A phenylalanine on a helix of the target, the polymerase beta nucleotidyltransferase domain-containing protein from Bacillaceae, offered an aromatic face at a site that also held aliphatic and acidic side chains. A nanobody directed at this site was altered one substitution at a time, each mutant being compared with the parent sequence, the best design up to that point. Every structure, and every gain, loss or neutral effect, was a computational estimate rather than a measurement.

The target sequence was: MDTKEVEKLVEQYAEQVIQEFPAELIVLFGSYAKGSAHKHSDIDVAVVVKHIEGDYLQSITRLFRIGEDVHVLIEPVLVGKDEYRGGFLEEIIKTGKVIYRRDRASA

The starting nanobody, numbered sequentially rather than by an antibody scheme, was: DVQLVESGGGVVQPGGSLRLSCVASGYGVIIVYVGWYRQAPGKEREKVAHIKFDGNTYYADSAKGRFTISRDESKNTVYLQMNSLRPEDTAAYYCRALLFGSQRFYWGQGTLVTVSS

This is the structural model for those sequences.
Amino acid sequence: MDTKEVEKLVEQYAEQVIQEFPAELIVLFGSYAKGSAHKHSDIDVAVVVKHIEGDYLQSITRLFRIGEDVHVLIEPVLVGKDEYRGGFLEEIIKTGKVIYRRDRASA
Amino acid sequence: DVQLVESGGGVVQPGGSLRLSCVASGYGVIIVYVGWYRQAPGKEREKVAHIKFDGNTYYADSAKGRFTISRDESKNTVYLQMNSLRPEDTAAYYCRALLFGSQRFYWGQGTLVTVSS
């Protein structure tokens, strides 16, 4: 798959995710974002919320399940801005491609 | 910090078997997802299999019917049982994991598998 095809798959993924999760950002990162991907590369997607509500394991399992309905190689990470303390979020925003951003007027 | 350690690689004849282990170290660590990948010399890294927290699995075409991925949650360990090994399975094998609370993927250092007469 080329980068444009992957971006379209992640757009489809994002459309499903935002119906179930209060995502602020959905970011394509990893090899496809860096231009080093090949046809069997994972499609790494960060789903960023303000706060991770409820059972984390149920949430991440559901995010993987949604991914499988779109493409089996989609591999999500669930990032809560309130819970996270490392530099990972800053790095993926810097190096990744933002596919979805929530409208600030609704926040 | 969190470390992933692969083990179980070695030299084996065609038709042989090996069992690889991916162990996540750290207190209270829970494996959410593990993928096994391999990279032969001069080749691109490729996914072989993965297993998710709910037990669902995926196998690449090259692995179907020969490899089995499984999880021992009590030991924070994921196994790759490789049967009917062929010379083309020769590669460095890596695990890549998503762990509870980490919110990012980790890579192991790799374990070498050599299949030759």

The substitution of arginine 104 to aspartate, in the nanobody's CDR3, was computed to be neutral. Both side chains rested against the target's Phe88, which suggested that this contact did not depend on a positive charge.

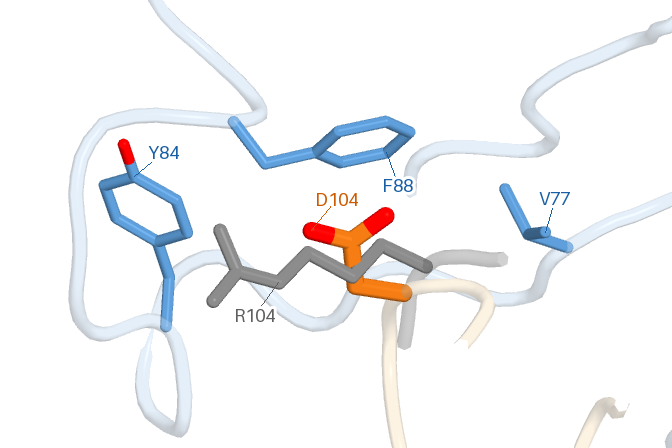
Arginine 104 to aspartate near target Val77, Tyr84 and Phe88, with the old side chain gray, the new one orange and target residues blue. Each close-up shows one of several predicted models, with close polar atoms joined by dashes; only those that persist from model to model count as bonds in the text.

Changing arginine 96 to isoleucine, also in CDR3, was computed to be strongly unfavorable. The arginine had formed salt bridges with the target's Asp42, Asp44 and Glu75. A hydrocarbon side chain could not compensate this acidic cluster, and the mutant had no reliably modelled binding mode.

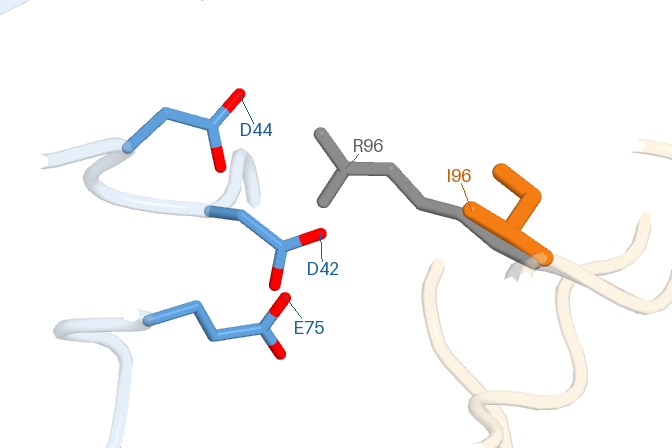
Arginine 96 to isoleucine, overlaid on the parent's pose, with target Asp42, Asp44 and Glu75.

For arginine 96 to tyrosine, the computed effect was also strongly unfavorable, and the placement again uncertain. Tyrosine can donate a hydrogen bond but carries no positive charge, so the target's carboxylates appeared to need more than a polar partner.

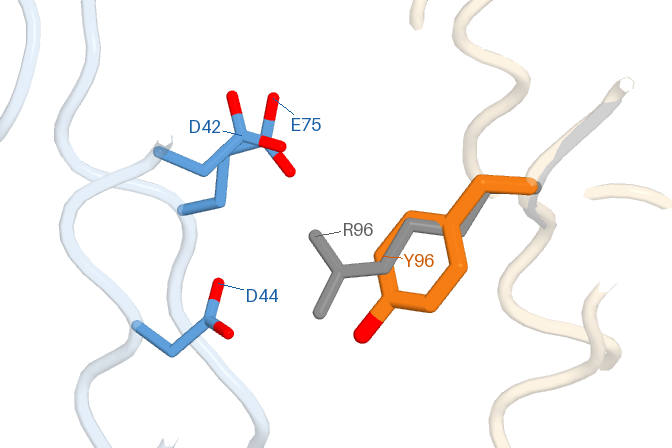
Arginine 96 to tyrosine, overlaid on the parent's pose, with target Asp42, Asp44 and Glu75.

Arginine 104 to glutamate made no appreciable computed difference. Like arginine and aspartate, glutamate lay against the target's Phe88, so either charge seemed acceptable here. The parent sequence kept its arginine.

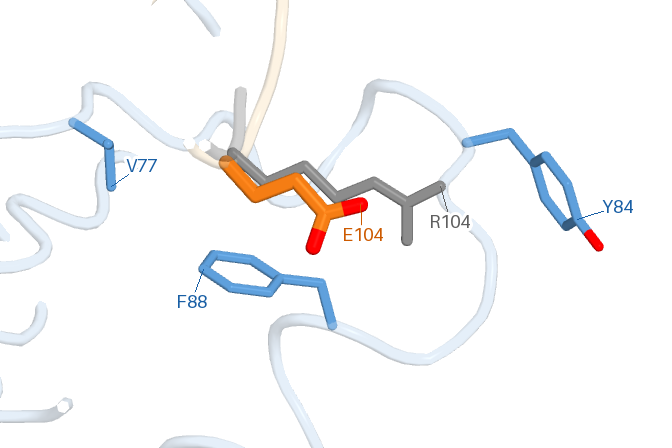
Arginine 104 to glutamate, with target Val77, Tyr84 and Phe88.

Leucine 98 to phenylalanine, in CDR3, was computed to be unfavorable. Leucine had fitted against Ile60 and Phe64 on the target's helix, whereas the mutant could not be placed with confidence. Since both side chains are hydrophobic, shape was the likelier difficulty.

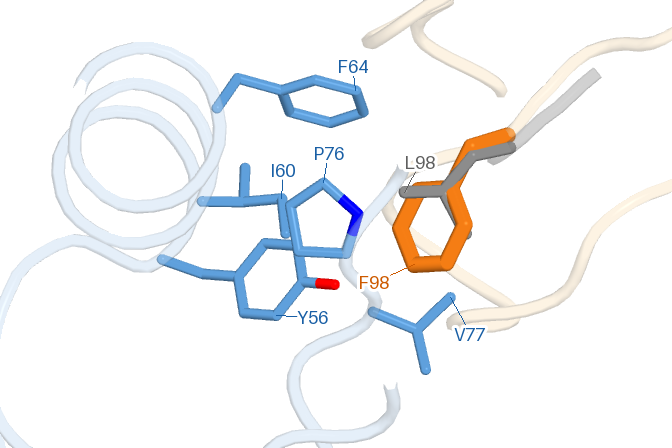
Leucine 98 to phenylalanine, with target Tyr56, Ile60, Phe64, Pro76 and Val77.

In CDR2, tyrosine 58 to asparagine was computed to be unfavorable. The ring had covered Val72 in a target loop, which the short amide only grazed, and the nanobody's Lys47 lost contact with the neighboring target Leu73. This nonpolar patch apparently benefited from a larger partner.

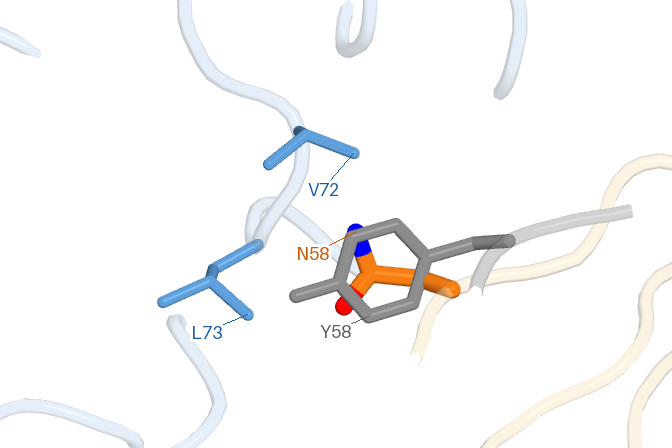
Tyrosine 58 to asparagine, with target Val72 and Leu73.

Phenylalanine 53 to leucine, in the same nanobody loop, was computed to be neutral and was not retained. Leucine preserved the packing with the target's Leu57, although the nanobody's Asp54 no longer touched the target's Thr61. An aromatic ring seemed dispensable here.

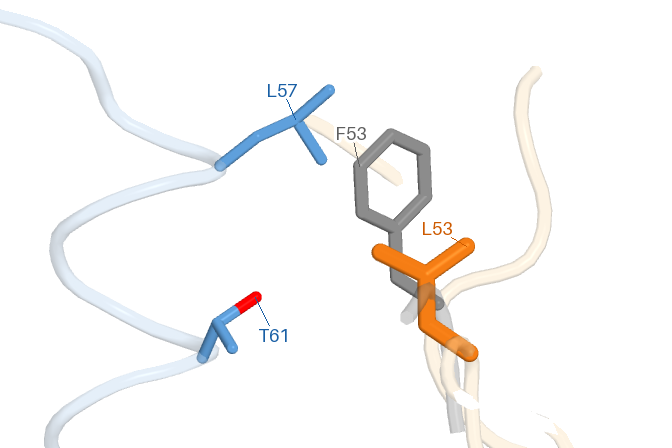
Phenylalanine 53 to leucine, with target Leu57 and Thr61.

The CDR2 substitution lysine 52 to leucine was computed to be favorable, and this mutant became the parent sequence. Lysine had touched the target's Phe64 and formed a salt bridge with Glu68; leucine instead nestled against Thr61, Phe64 and Arg65 of that helix.

Elsewhere, the nanobody's His50, Tyr37 and Lys47 gained hydrogen bonds to the target's Glu68, Glu75 and Val72 backbone, respectively, while Lys47 lost its salt bridge to the target's Asp42. Nonpolar packing and the rearranged hydrogen bonds plausibly outweighed the lost ion pairs.

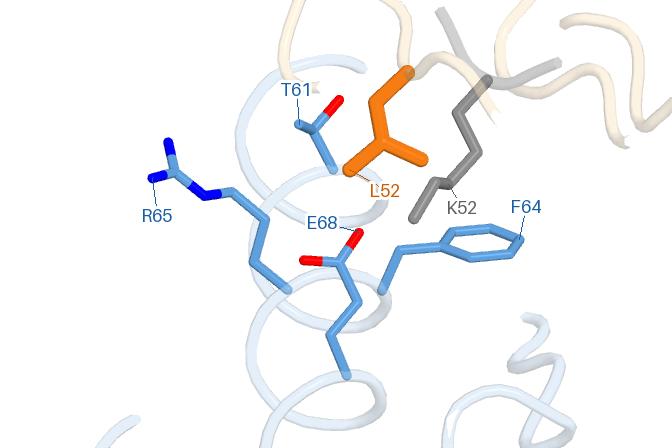
Lysine 52 to leucine, with target Thr61, Phe64, Arg65 and Glu68.

In CDR1, valine 32 to phenylalanine was computed to be highly unfavorable. Valine had sat against the target's Ile60, and no dependable pose emerged with the ring in its place, perhaps because the space suited only a compact side chain.

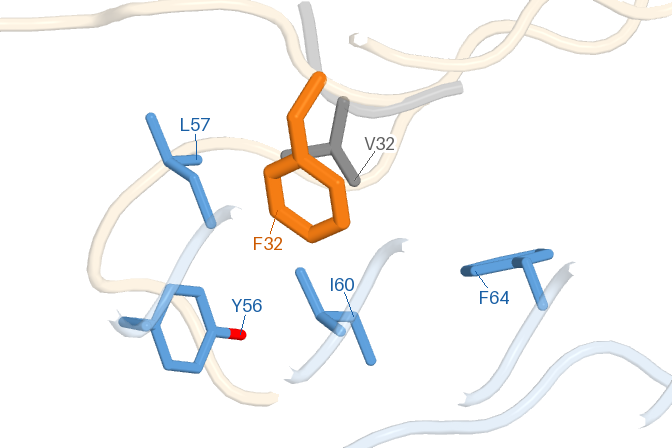
Valine 32 to phenylalanine, with target Tyr56, Leu57, Ile60 and Phe64.

Lengthening aspartate 54 to glutamate in CDR2 left the computed outcome essentially unchanged, and aspartate stayed. Glutamate kept the contact with the target's Thr61 but lost the salt bridge to Arg65, an ion pair that apparently contributed little.

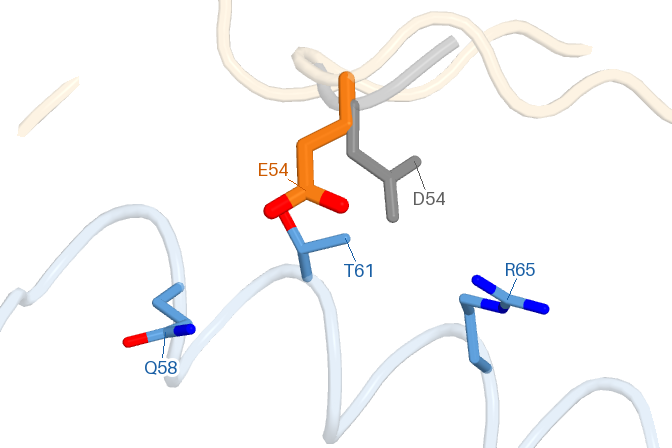
Aspartate 54 to glutamate, with target Gln58, Thr61 and Arg65.

Glycine 101 to methionine, in CDR3, was computed to be favorable and joined Leu52 in the parent sequence. Glycine had made no persistent contact with the target. Methionine packed against the target's Tyr56 and also made a backbone hydrogen bond with it, so the gain probably came from engaging more of that residue.

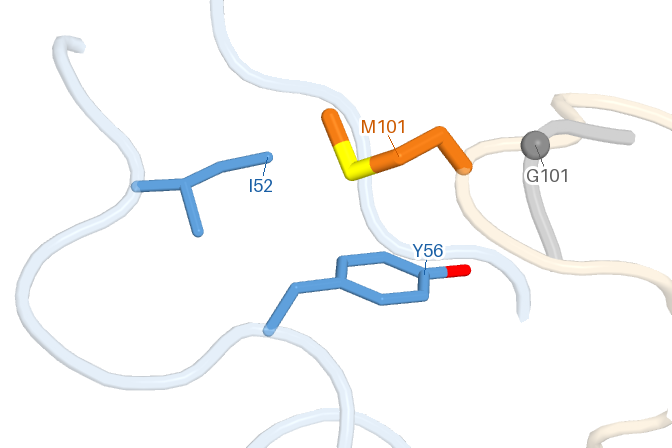
Glycine 101 to methionine, with target Ile52 and Tyr56.

A strongly unfavorable effect was computed for histidine 50 to isoleucine in CDR2. Histidine had lain against the target's Glu68 and hydrogen-bonded to it. Isoleucine has no side-chain donor for a carboxylate, which may explain why the mutant lacked a well-defined pose.

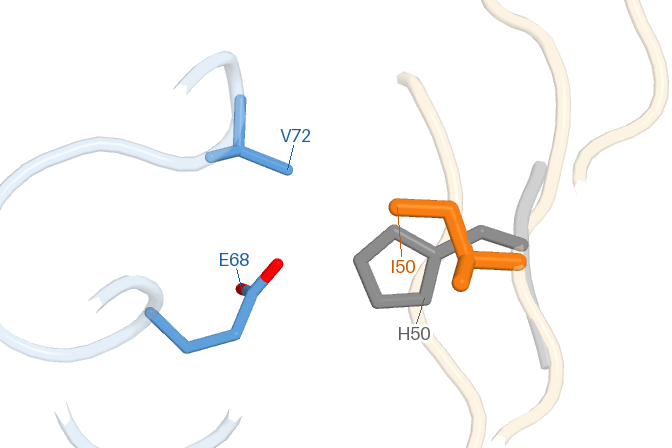
Histidine 50 to isoleucine, with target Glu68 and Val72.

Leucine 98 to tyrosine was computed to be strongly unfavorable. Tyrosine kept leucine's contacts with the target's Ile60 and Phe64, reached Val77 and Tyr56, and hydrogen-bonded to the latter. Although other contacts also formed, the nanobody's Tyr33 lost its packing, and Lys47 its salt bridge, with the target's Glu75. The ring may have been accommodated at the expense of the surrounding fit.

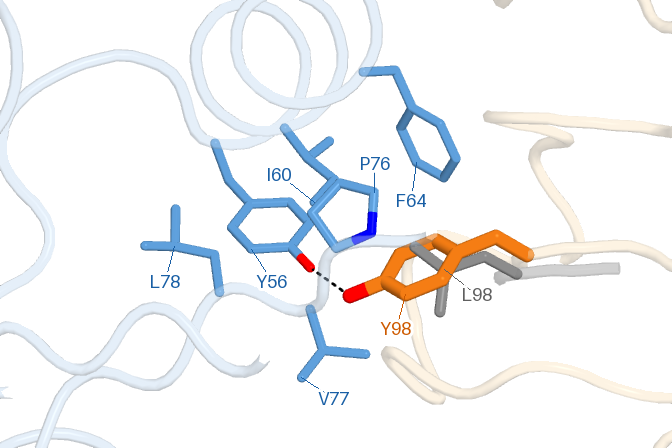
Leucine 98 to tyrosine, with target Tyr56, Ile60, Phe64 and Val77.

Glutamine 103 to valine, in CDR3, was computed to be favorable and was carried forward with Leu52 and Met101. In the parent, glutamine had touched the target's Phe88; valine packed against both Tyr84 and Phe88. A small nonpolar group presumably suited these rings better than an amide, even though the nanobody's Arg96 lost some packing with the target's Asp42.

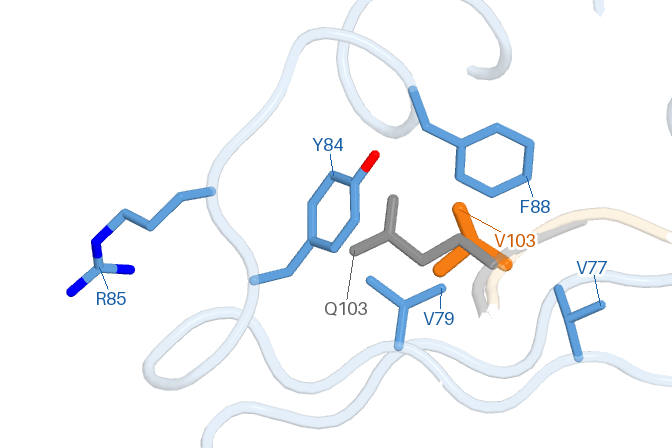
Glutamine 103 to valine, with target Val79, Tyr84 and Phe88.

Asparagine 56 to tryptophan, in CDR2, was computed to be neutral and was not adopted. Either residue packed against the target's Arg65 and hydrogen-bonded to Glu68. The nanobody's His50 lost its hold on that glutamate while Tyr37 gained contact with the target's Asp42, changes that may have offset each other.

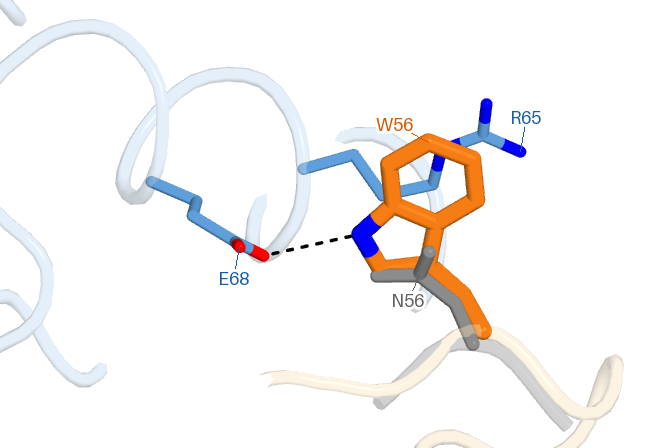
Asparagine 56 to tryptophan, with target Arg65 and Glu68.

Leucine 98 to isoleucine was computed to be strongly unfavorable. The isomer kept the target's Phe64 but missed Ile60, and the nanobody's Phe105 also lost contact with Phe64; new hydrogen bonds from the framework evidently did not compensate. Together with the aromatic mutants, this pointed to a requirement for leucine's particular shape.

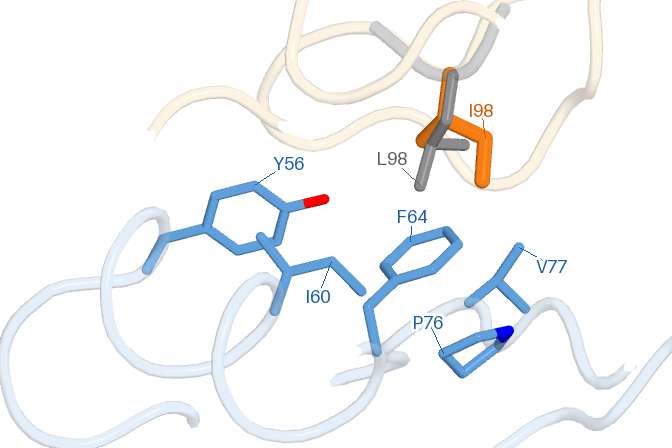
Leucine 98 to isoleucine, with target Ile60, Phe64 and Val77.

Valine 32 to phenylalanine, repeated in the parent that now carried Met101 and Val103, was again computed to be highly unfavorable. The ring lay against the target's Tyr56 and Leu57 instead of Ile60, and the nanobody's Met101 lost its backbone hydrogen bond with Tyr56. Excess bulk was a reasonable explanation in both backgrounds.

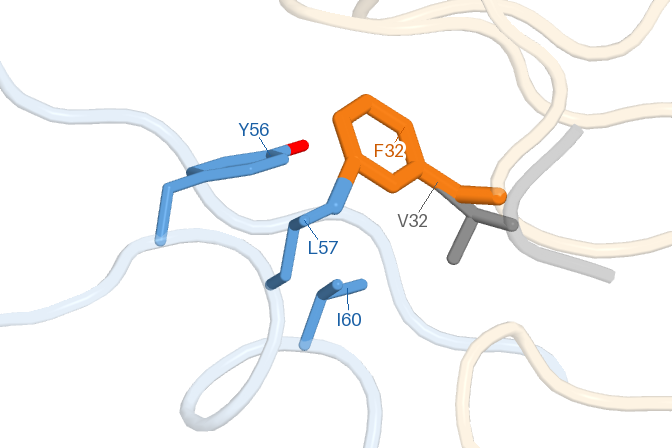
Valine 32 to phenylalanine, with target Tyr56, Leu57 and Ile60.

For tyrosine 33 to glycine, in CDR1, the computed effect was unfavorable. Tyrosine had packed against the target's Phe64 and Glu75 and hydrogen-bonded to the glutamate, linking the nonpolar and acidic parts of the site. Glycine made no lasting contact, a loss that added contacts with the target's Asp42 apparently did not repair.

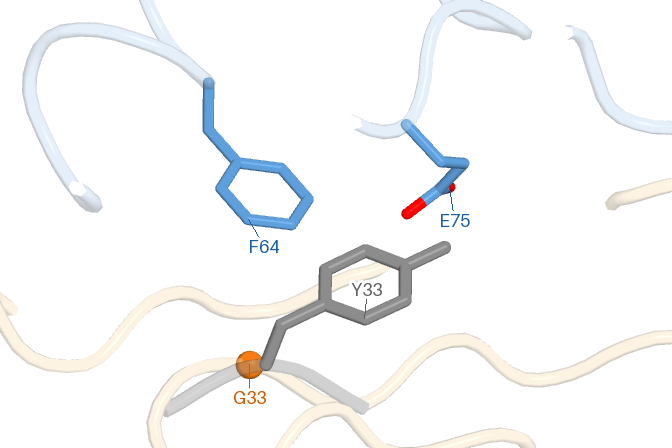
Tyrosine 33 to glycine, with target Phe64 and Glu75.

The best design combined lysine 52 to leucine, glycine 101 to methionine and glutamine 103 to valine. It was computed to be far more favorable than the starting nanobody, with a confidently predicted interface.

Its sequence was: DVQLVESGGGVVQPGGSLRLSCVASGYGVIIVYVGWYRQAPGKEREKVAHILFDGNTYYADSAKGRFTISRDESKNTVYLQMNSLRPEDTAAYYCRALLFMSVRFYWGQGTLVTVSS

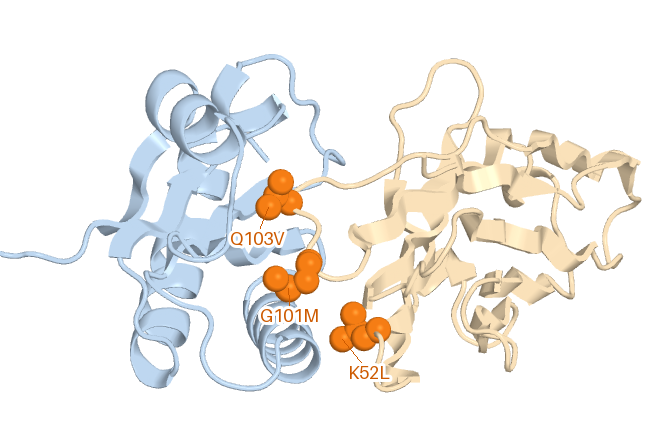
The final complex, with the target pale blue, the nanobody pale orange and side chains that differ from the start as orange spheres.

The predictions favored a nanobody that satisfied the target's carboxylates while fitting closely against its nonpolar surface. On the polar side, they called for the cationic Arg96 at the target's Asp42, Asp44 and Glu75, the hydrogen-bonding His50 at the target's Glu68, and Tyr33 between the target's Phe64 and Glu75. For packing, they favored a compact Val32 and a leucine at position 98 against the target's Ile60, Leu52 beside its Phe64, Tyr58 over its Val72, Met101 on its Tyr56, and Val103 against its Tyr84 and Phe88.

Nanobody positions 53, 54, 56 and 104 tolerated the substitutions tried, without predicted gain. The changes to avoid, by these estimates, were removing the charge at 96 or the hydrogen bond at 50, trimming the tyrosines at 33 and 58, enlarging Val32 to a ring, and reshaping Leu98, even where the replacement made additional contacts.